User: The target is N5-carboxyaminoimidazole ribonucleotide mutase.

Target sequence: MKVHIIMGSKSDKHVADKAIEILEKFGVDYKVDVASAHRTPDKVREIVTNSDADVFIGIAGLSASLPGAIASYTHKPVIGVPVSGKLNLDAILSIVQMPPGIPVAAVGLDRGDNAALLAVEILALNSKDLLRKLEEYREEMRKEVGNV

Starting binder: NEMREYFIEEAEEQLGILKKIDDPKIKALYDELYAVYEEVKAKGDNITKEEIDEAKIKLSEISMKYYQWYLAQ

Computed backbone of the complex, before any changes:
């Protein structure tokens, strides 16, 4: 697969679905797994170390350590998606406050769609087909915002 | 109630892991989680969204303490 989505709980599925919709629109191969950094740290390690993905997306609801845990087991790009809830600022900070040498990119609360778009942008660095599809996607967005 | 079913599955997964560990701090976490789990099961399909959300937060808090113990090993 090209993109590996890991969500900390099935209760975050609605955010993962936004990412999946985008990846399918672009024809990008993906896999989805459920693993909590807090409940099942060994499962996260096993999933990540056995993955052949080029980009990871970690959806972090109540298991806010998940994107950081993924990043500790791979040198591939990791994109964190904070999930809205009681402590929204803490969810965002848990993703971006990584020690030197272990970067994690983040998108806005619940923006699984933007996480997938960023993953496609990374893949498009070496894919003219994906770059063309991104240009078309941007044109569709312009037309939807047009004055007519 | 899909969220109740997800909580039960996730709590059972955590309880199974905690039960295997012979450490007083972990046994205390097991007992705390088991109490929340039994309460959610006892309420059945009549459980409110607020009650499920509270149970999920408690599972998250207990799991974070387990993760901190796990990292310290």

All structures and binding outcomes here are computed predictions, not measurements.

What happens on changing binder tyrosine 6 to threonine and glutamate 13 to aspartate?

Model: Both sit in helix 1, where Tyr6 rests against target Lys10, and Glu13 forms a salt bridge with target Arg39 and touches Thr40. This design is predicted to bind far worse, with no reliable placement on the target. The shorter side chains may fall short of their partners. The starting binder remains the reference, the design on which edits are made.

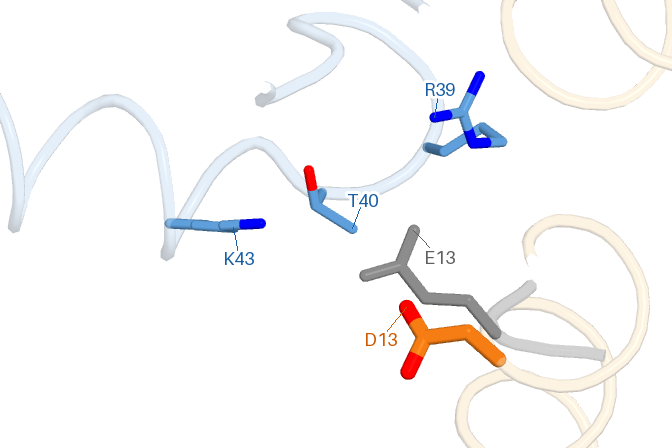
Glutamate 13 to aspartate, overlaid on the earlier pose, with the old side chain gray, the new one orange, and target Arg39, Thr40 and Lys43 blue. Each close-up shows one of several predicted models, with close polar atoms joined by dashes; only those that persist from model to model count as bonds in the text.

User: What about leucine 59 to phenylalanine with tyrosine 70 to glutamate?

Model: In helix 3, Leu59 lies against target Arg39, while Tyr70 contacts target Pro41 and hydrogen-bonds to Asp42 and Arg45. Predicted binding is greatly reduced, and the reference stays. The new contacts are uncertain, but glutamate could repel Asp42 and phenylalanine could crowd Arg39.

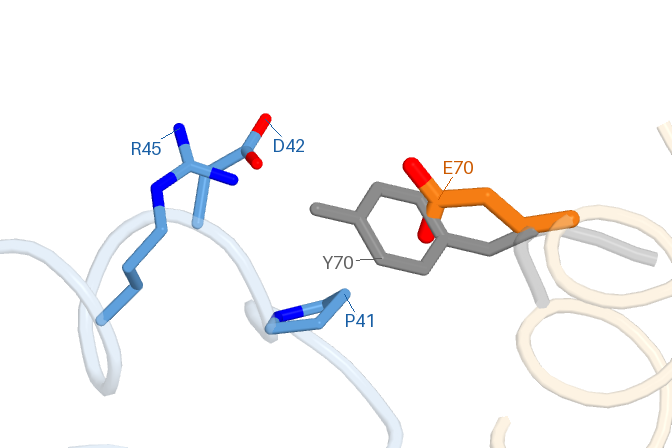
Tyrosine 70 to glutamate, overlaid on the earlier pose beside target Pro41, Asp42 and Arg45.

User: And serine 63 to asparagine with tyrosine 70 to asparagine?

Model: Binder Ser63, in helix 3, sits against target His38 and Arg39, and Tyr70 meets target Pro41, Asp42 and Arg45. The pair is expected to reduce affinity sharply and is dropped. No dependable complex emerges. Asparagine may be too large at 63 or too small to replace the ring at 70.

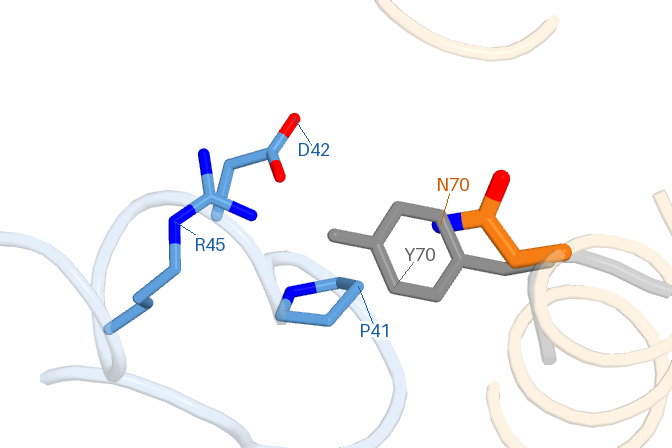
Tyrosine 70 to asparagine, superimposed on the earlier pose near target Pro41, Asp42 and Arg45.

User: What does glutamate 10 to aspartate do?

Model: Glu10, in helix 1, forms a salt bridge with target Arg39 and hydrogen-bonds to target Ser9 and the Lys10 backbone. Predicted binding is improved, and this design becomes the reference.

Asp10 keeps the bonds to Ser9 and Arg39 but loses the backbone bond. Elsewhere, binder Tyr6 gains contact with target Ser11, while binder Tyr67 loses target Ala37 and Tyr70 loses its bond to target Arg45. The shorter acid may fit more comfortably between Ser9 and Arg39, though the contacts alone don't explain the gain.

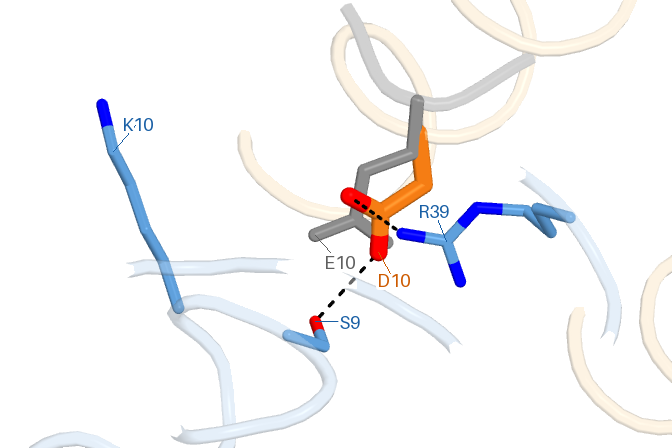
Glutamate 10 to aspartate, with target Ser9, Lys10 and Arg39.

User: How about glutamate 54 to aspartate, lysine 56 to alanine and serine 60 to glutamate?

Model: All lie in helix 3. In the reference, Glu54 has no steady partner, Lys56 grazes target Ser11 and Leu62, and Ser60 grazes target Leu62 and Ser63. Together the edits are expected to enhance affinity, so all three enter the reference.

Glu60 hydrogen-bonds to target His38 and Ser63 and rests against Leu62, which Ala56 only brushes. Asp54 and the binder's unchanged Glu50 both form salt bridges with target Lys86. The added polar contacts plausibly help, but no single edit can take the credit.

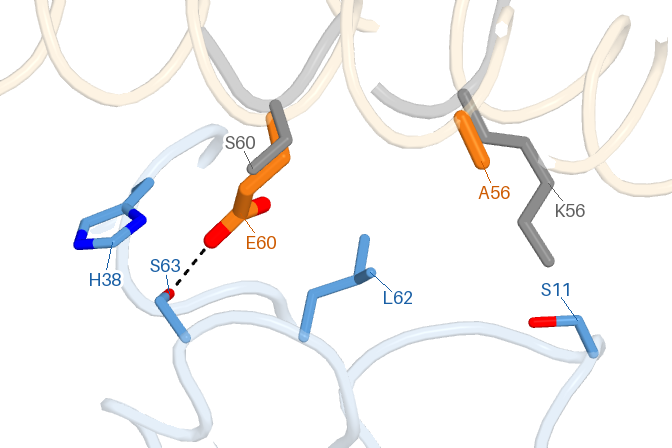
Serine 60 to glutamate and lysine 56 to alanine, with target Ser11, His38, Leu62 and Ser63.

User: What about isoleucine 17 to phenylalanine and tyrosine 70 to arginine?

Model: Ile17, in helix 1, just reaches target Arg39 and Thr40. Tyr70 covers target Pro41 and bonds to Asp42. The design is much less likely to bind, by the model, and is set aside. Its placement is unresolved. Arginine could in principle pair with Asp42, but losing the ring or adding bulk at 17 may outweigh that.

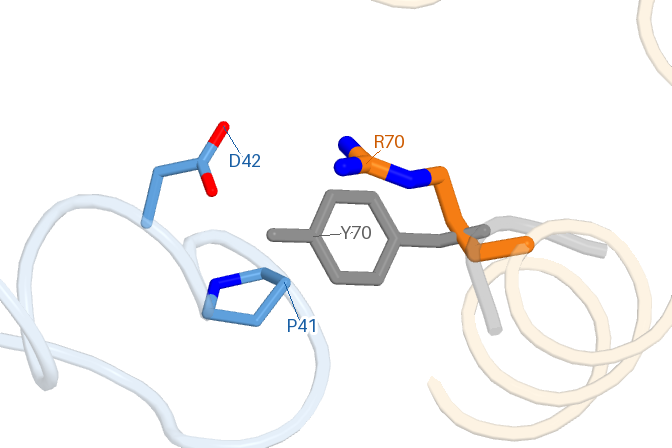
Tyrosine 70 to arginine, overlaid on the earlier pose beside target Pro41 and Asp42.

User: And alanine 56 to lysine with methionine 64 to lysine?

Model: Ala56 brushes target Leu62, and Met64, also in helix 3, leans on target His38. This design is predicted to bind better and becomes the reference.

The restored Lys56 now rests against Leu62, and Lys64 keeps the His38 contact, although binder Glu50 loses its bridge to target Lys86. Lysine's long hydrocarbon stem may supply packing while its charged tip stays in water. Either edit could be responsible, but alanine at 56 is evidently dispensable.

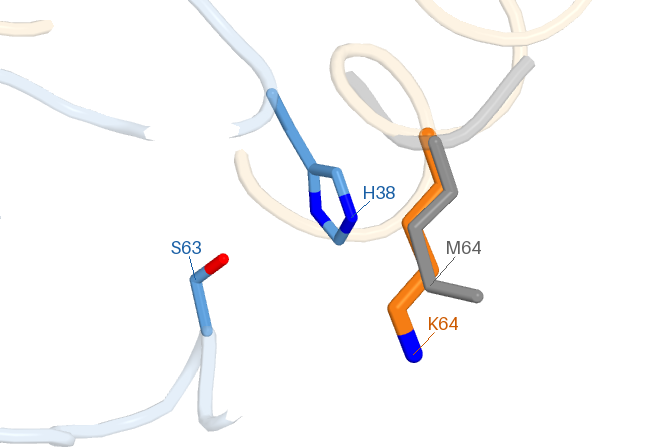
Methionine 64 to lysine, with target His38 and Ser63.

User: What follows from methionine 3 to serine, tyrosine 6 to aspartate and glutamate 60 to aspartate?

Model: In helix 1, Met3 touches target Ser11, and Tyr6 touches Lys10 and Ser11. Glu60 bonds to target His38 and contacts target Leu62 and Ser63. The edits are predicted to diminish binding severely, so the reference holds. No clear binding position remains. All three side chains shrink, possibly loosening both helices from the target.

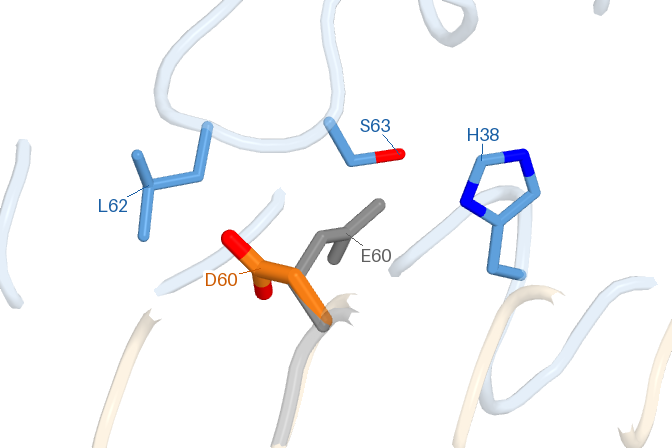
Glutamate 60 to aspartate, laid onto the earlier pose near target His38, Leu62 and Ser63.

User: How about glutamate 60 to glutamine and tyrosine 66 to leucine?

Model: Glu60 has its hydrogen bond to target His38, while Tyr66, further along helix 3, skims target His38, Arg39 and Pro41. Predicted binding is strongly reduced, and neither edit is kept. The contacts cannot be read reliably. Glutamine preserves length, so the charge at 60 may matter, but the lost ring at 66 could too.

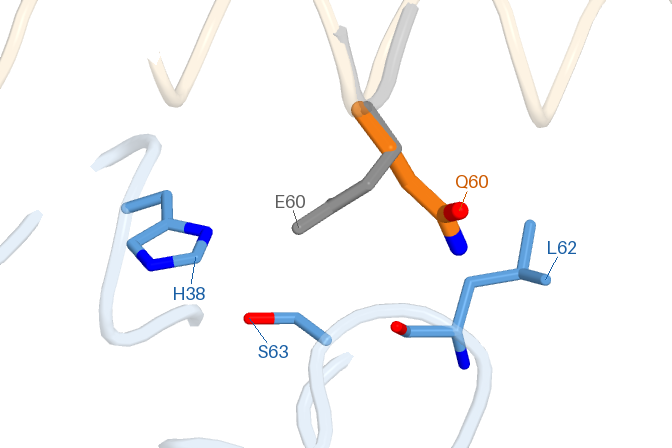
Glutamate 60 to glutamine, overlaid on the earlier pose with target His38, Leu62 and Ser63.

User: What about aspartate 10 to serine, glutamate 13 to leucine and glutamine 14 to alanine?

Model: These helix 1 residues all contact target Arg39, the two acids through salt bridges. The design is predicted to bind far worse than the reference and is discarded. It finds no settled position, probably because the arginine loses both of its negatively charged partners.

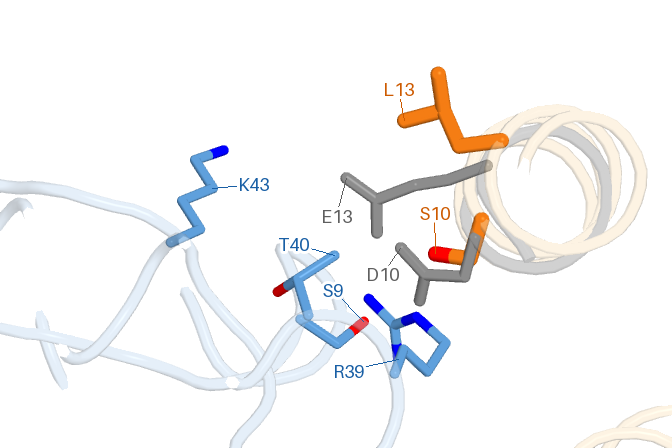
Glutamate 13 to leucine and aspartate 10 to serine, overlaid on the earlier pose with target Ser9, Arg39, Thr40 and Lys43.

User: And glutamate 9 to lysine with leucine 59 to tyrosine?

Model: Glu9, in helix 1, forms a salt bridge with target Lys10, and Leu59 flanks target Arg39. These edits are expected to reduce affinity greatly, leaving the reference as it is. The geometry is uncertain. Charge reversal could repel Lys10, and tyrosine, like phenylalanine earlier, may be too bulky at 59.

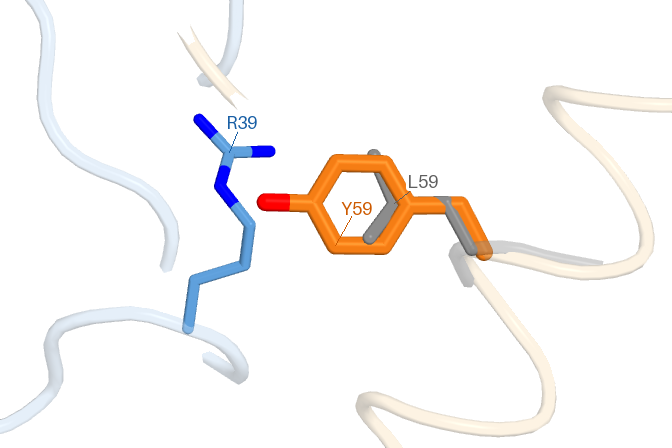
Leucine 59 to tyrosine, superimposed on the earlier pose beside target Arg39.

User: What happens with glutamine 14 to glycine and tyrosine 70 to asparagine?

Model: Gln14 lies along target Arg39, and Tyr70 meets target Pro41 and Asp42. By the model, this design is far less likely to bind, and it is not retained. It has no trustworthy placement. Glycine may destabilize helix 1, while asparagine offers Pro41 much less surface than a ring.

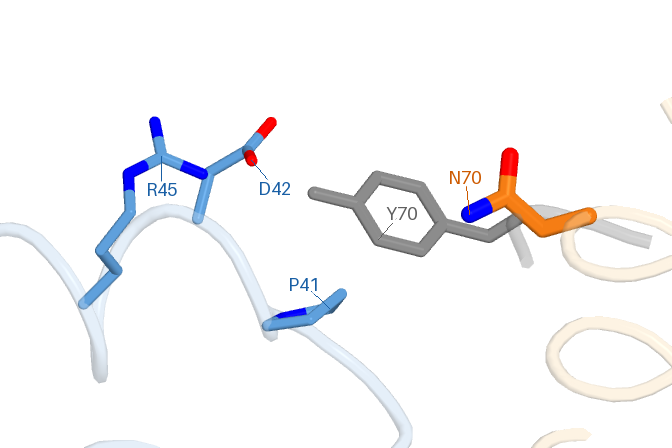
Tyrosine 70 to asparagine, laid onto the earlier pose with target Pro41, Asp42 and Arg45.

User: How about glutamate 13 to alanine, lysine 56 to arginine and tyrosine 70 to leucine?

Model: Glu13 pairs with target Arg39, Lys56 touches target Leu62, and Tyr70 bonds to target Asp42 beside Pro41. Predicted binding is much reduced, so the reference stands. The complex is poorly defined. Losing the salt bridge or tyrosine's hydrogen bond could explain it, and arginine's effect cannot be separated out.

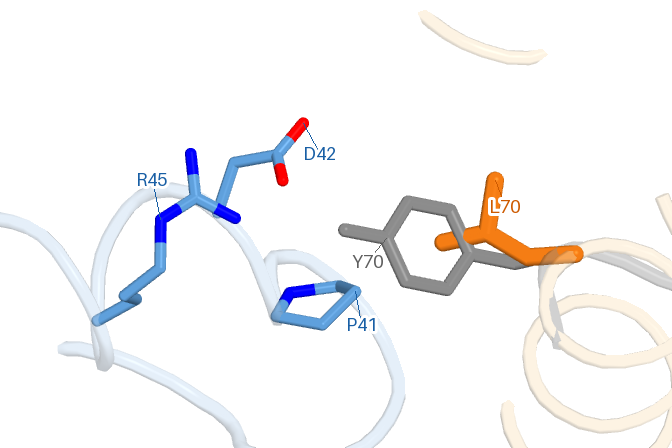
Tyrosine 70 to leucine, overlaid on the earlier pose near target Pro41, Asp42 and Arg45.

User: What does serine 63 to leucine do?

Model: Binder Ser63 sits against target His38 in the reference. This edit alone is predicted to diminish binding sharply and is rejected. The binder no longer docks convincingly. There is probably little room here, which would also fit the earlier design carrying asparagine at 63.

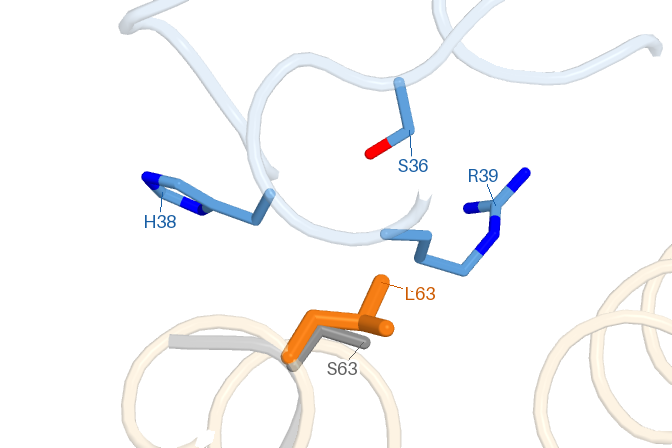
Binder serine 63 to leucine, overlaid on the earlier pose with target Ser36, His38 and Arg39.

User: And aspartate 10 to glutamate with tyrosine 67 to serine?

Model: Asp10 links target Ser9 and Arg39, and Tyr67, in helix 3, lies against target His38 and Pro41. The design is predicted to bind far worse and is dropped. No reliable arrangement appears. Since the starting binder docks with Glu10, the missing ring is a likely contributor, though the longer acid probably costs something too.

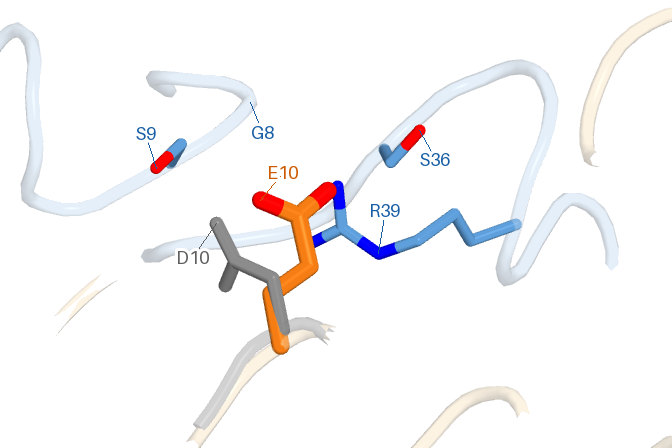
Aspartate 10 to glutamate, laid onto the earlier pose near target Gly8, Ser9, Ser36 and Arg39.

User: What about glutamine 14 to aspartate and tyrosine 67 to threonine?

Model: Gln14 touches target Arg39, and Tyr67 spans target His38 and Pro41. The pair is expected to reduce affinity steeply, and the reference is kept. New contacts are unclear. Threonine may be too small to replace the ring, and aspartate, despite complementing Arg39 in charge, tends to weaken helices.

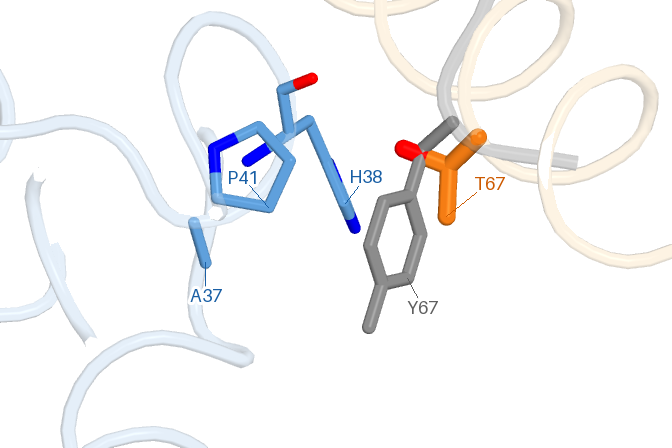
Tyrosine 67 to threonine, superimposed on the earlier pose with target Ala37, His38 and Pro41.

User: What does glutamate 60 to phenylalanine do?

Model: Glu60 hydrogen-bonds to target His38 and nestles against target Leu62 and Ser63. Predicted binding is drastically reduced, so glutamate stays. The design cannot be placed with confidence. Phenylalanine cannot make that bond and may crowd the site, suggesting a polar preference despite the nearby leucine.

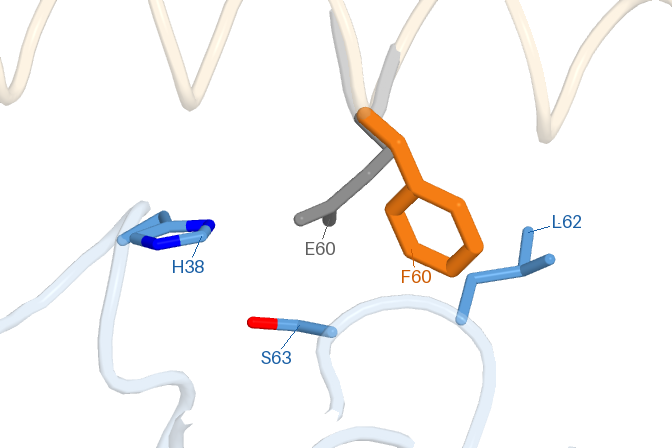
Glutamate 60 to phenylalanine, overlaid on the earlier pose beside target His38, Leu62 and Ser63.

User: How about glutamate 13 to glycine, isoleucine 17 to proline and isoleucine 57 to leucine?

Model: Glu13 engages target Arg39 and Thr40, which Ile17 only grazes. Ile57, in helix 3, contacts target Leu62 and Lys86. The model makes this design much less likely to bind, and the reference is unchanged. Its docking is uncertain. Besides removing a salt bridge, the edits put glycine and proline into helix 1, possibly disrupting it.

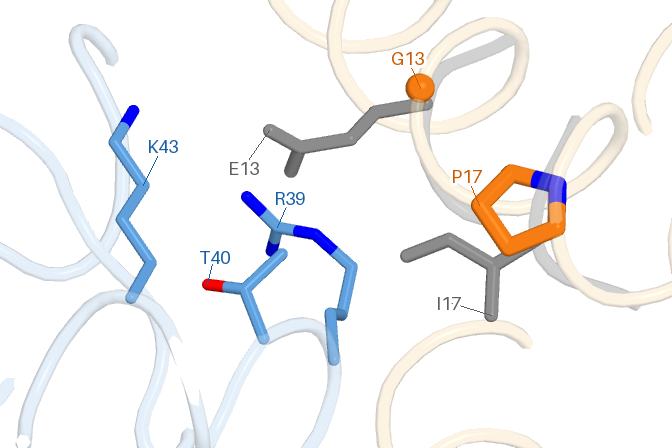
Glutamate 13 to glycine and isoleucine 17 to proline, overlaid on the earlier pose with target Arg39, Thr40 and Lys43.

User: And glutamate 13 to methionine with isoleucine 17 to valine?

Model: Glu13 bridges to target Arg39 and touches Thr40, with Ile17 at the fringe of both. This design is predicted to bind far worse and is not adopted. It lacks a well-defined position. Methionine offers length without charge, so the lost bridge is a plausible cause, though valine may contribute.

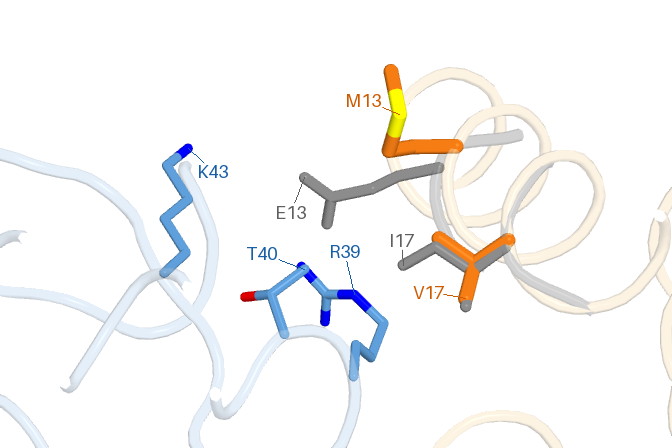
Glutamate 13 to methionine and isoleucine 17 to valine, laid onto the earlier pose near target Arg39, Thr40 and Lys43.

User: Which design is best overall, and what does this target want?

Model: The best is the current reference, predicted to bind far better than the start. It carries glutamate 10 to aspartate, glutamate 54 to aspartate, serine 60 to glutamate and methionine 64 to lysine, with position 56 back at its original lysine.

Final binder: NEMREYFIEDAEEQLGILKKIDDPKIKALYDELYAVYEEVKAKGDNITKEEIDDAKIKLEEISKKYYQWYLAQ

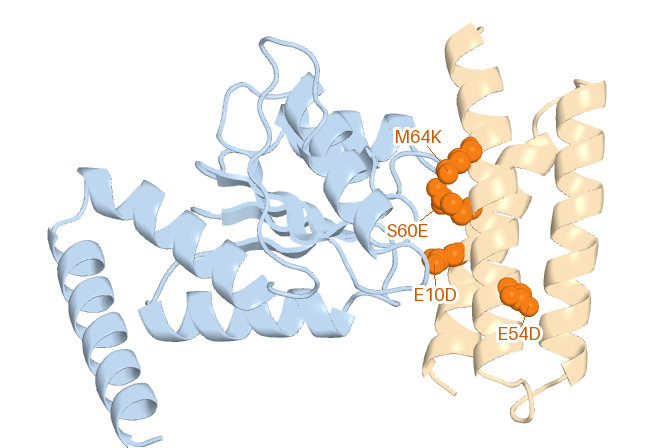
The whole final complex, with the target pale blue, the binder pale orange and side chains that differ from the start as orange spheres.

On helix 1, the predictions favor acids facing the target's basic residues: a short aspartate at 10 between Ser9 and Arg39, glutamate at 13 for Arg39, and glutamate at 9 for Lys10. Binder Gln14 and, from helix 3, Leu59 flank that arginine, while Met3 and Tyr6 cover target Ser11.

On helix 3, they favor glutamate at 60 bonding to target His38, a small serine at 63, and tyrosines at 67 and 70 over target Pro41, the latter also bonding to Asp42. Binder Asp54 pairs with target Lys86, Lys56 and Ile57 rest against target Leu62, and Lys64 meets target His38.

The predictions argue against bulky hydrophobic residues at binder positions 60 and 63, removing the acids around target Arg39, replacing the interface tyrosines, and putting glycine or proline in helix 1. Only positions 10, 60 and 63 are tested by single edits, so the other preferences are inferred from contacts and combined edits.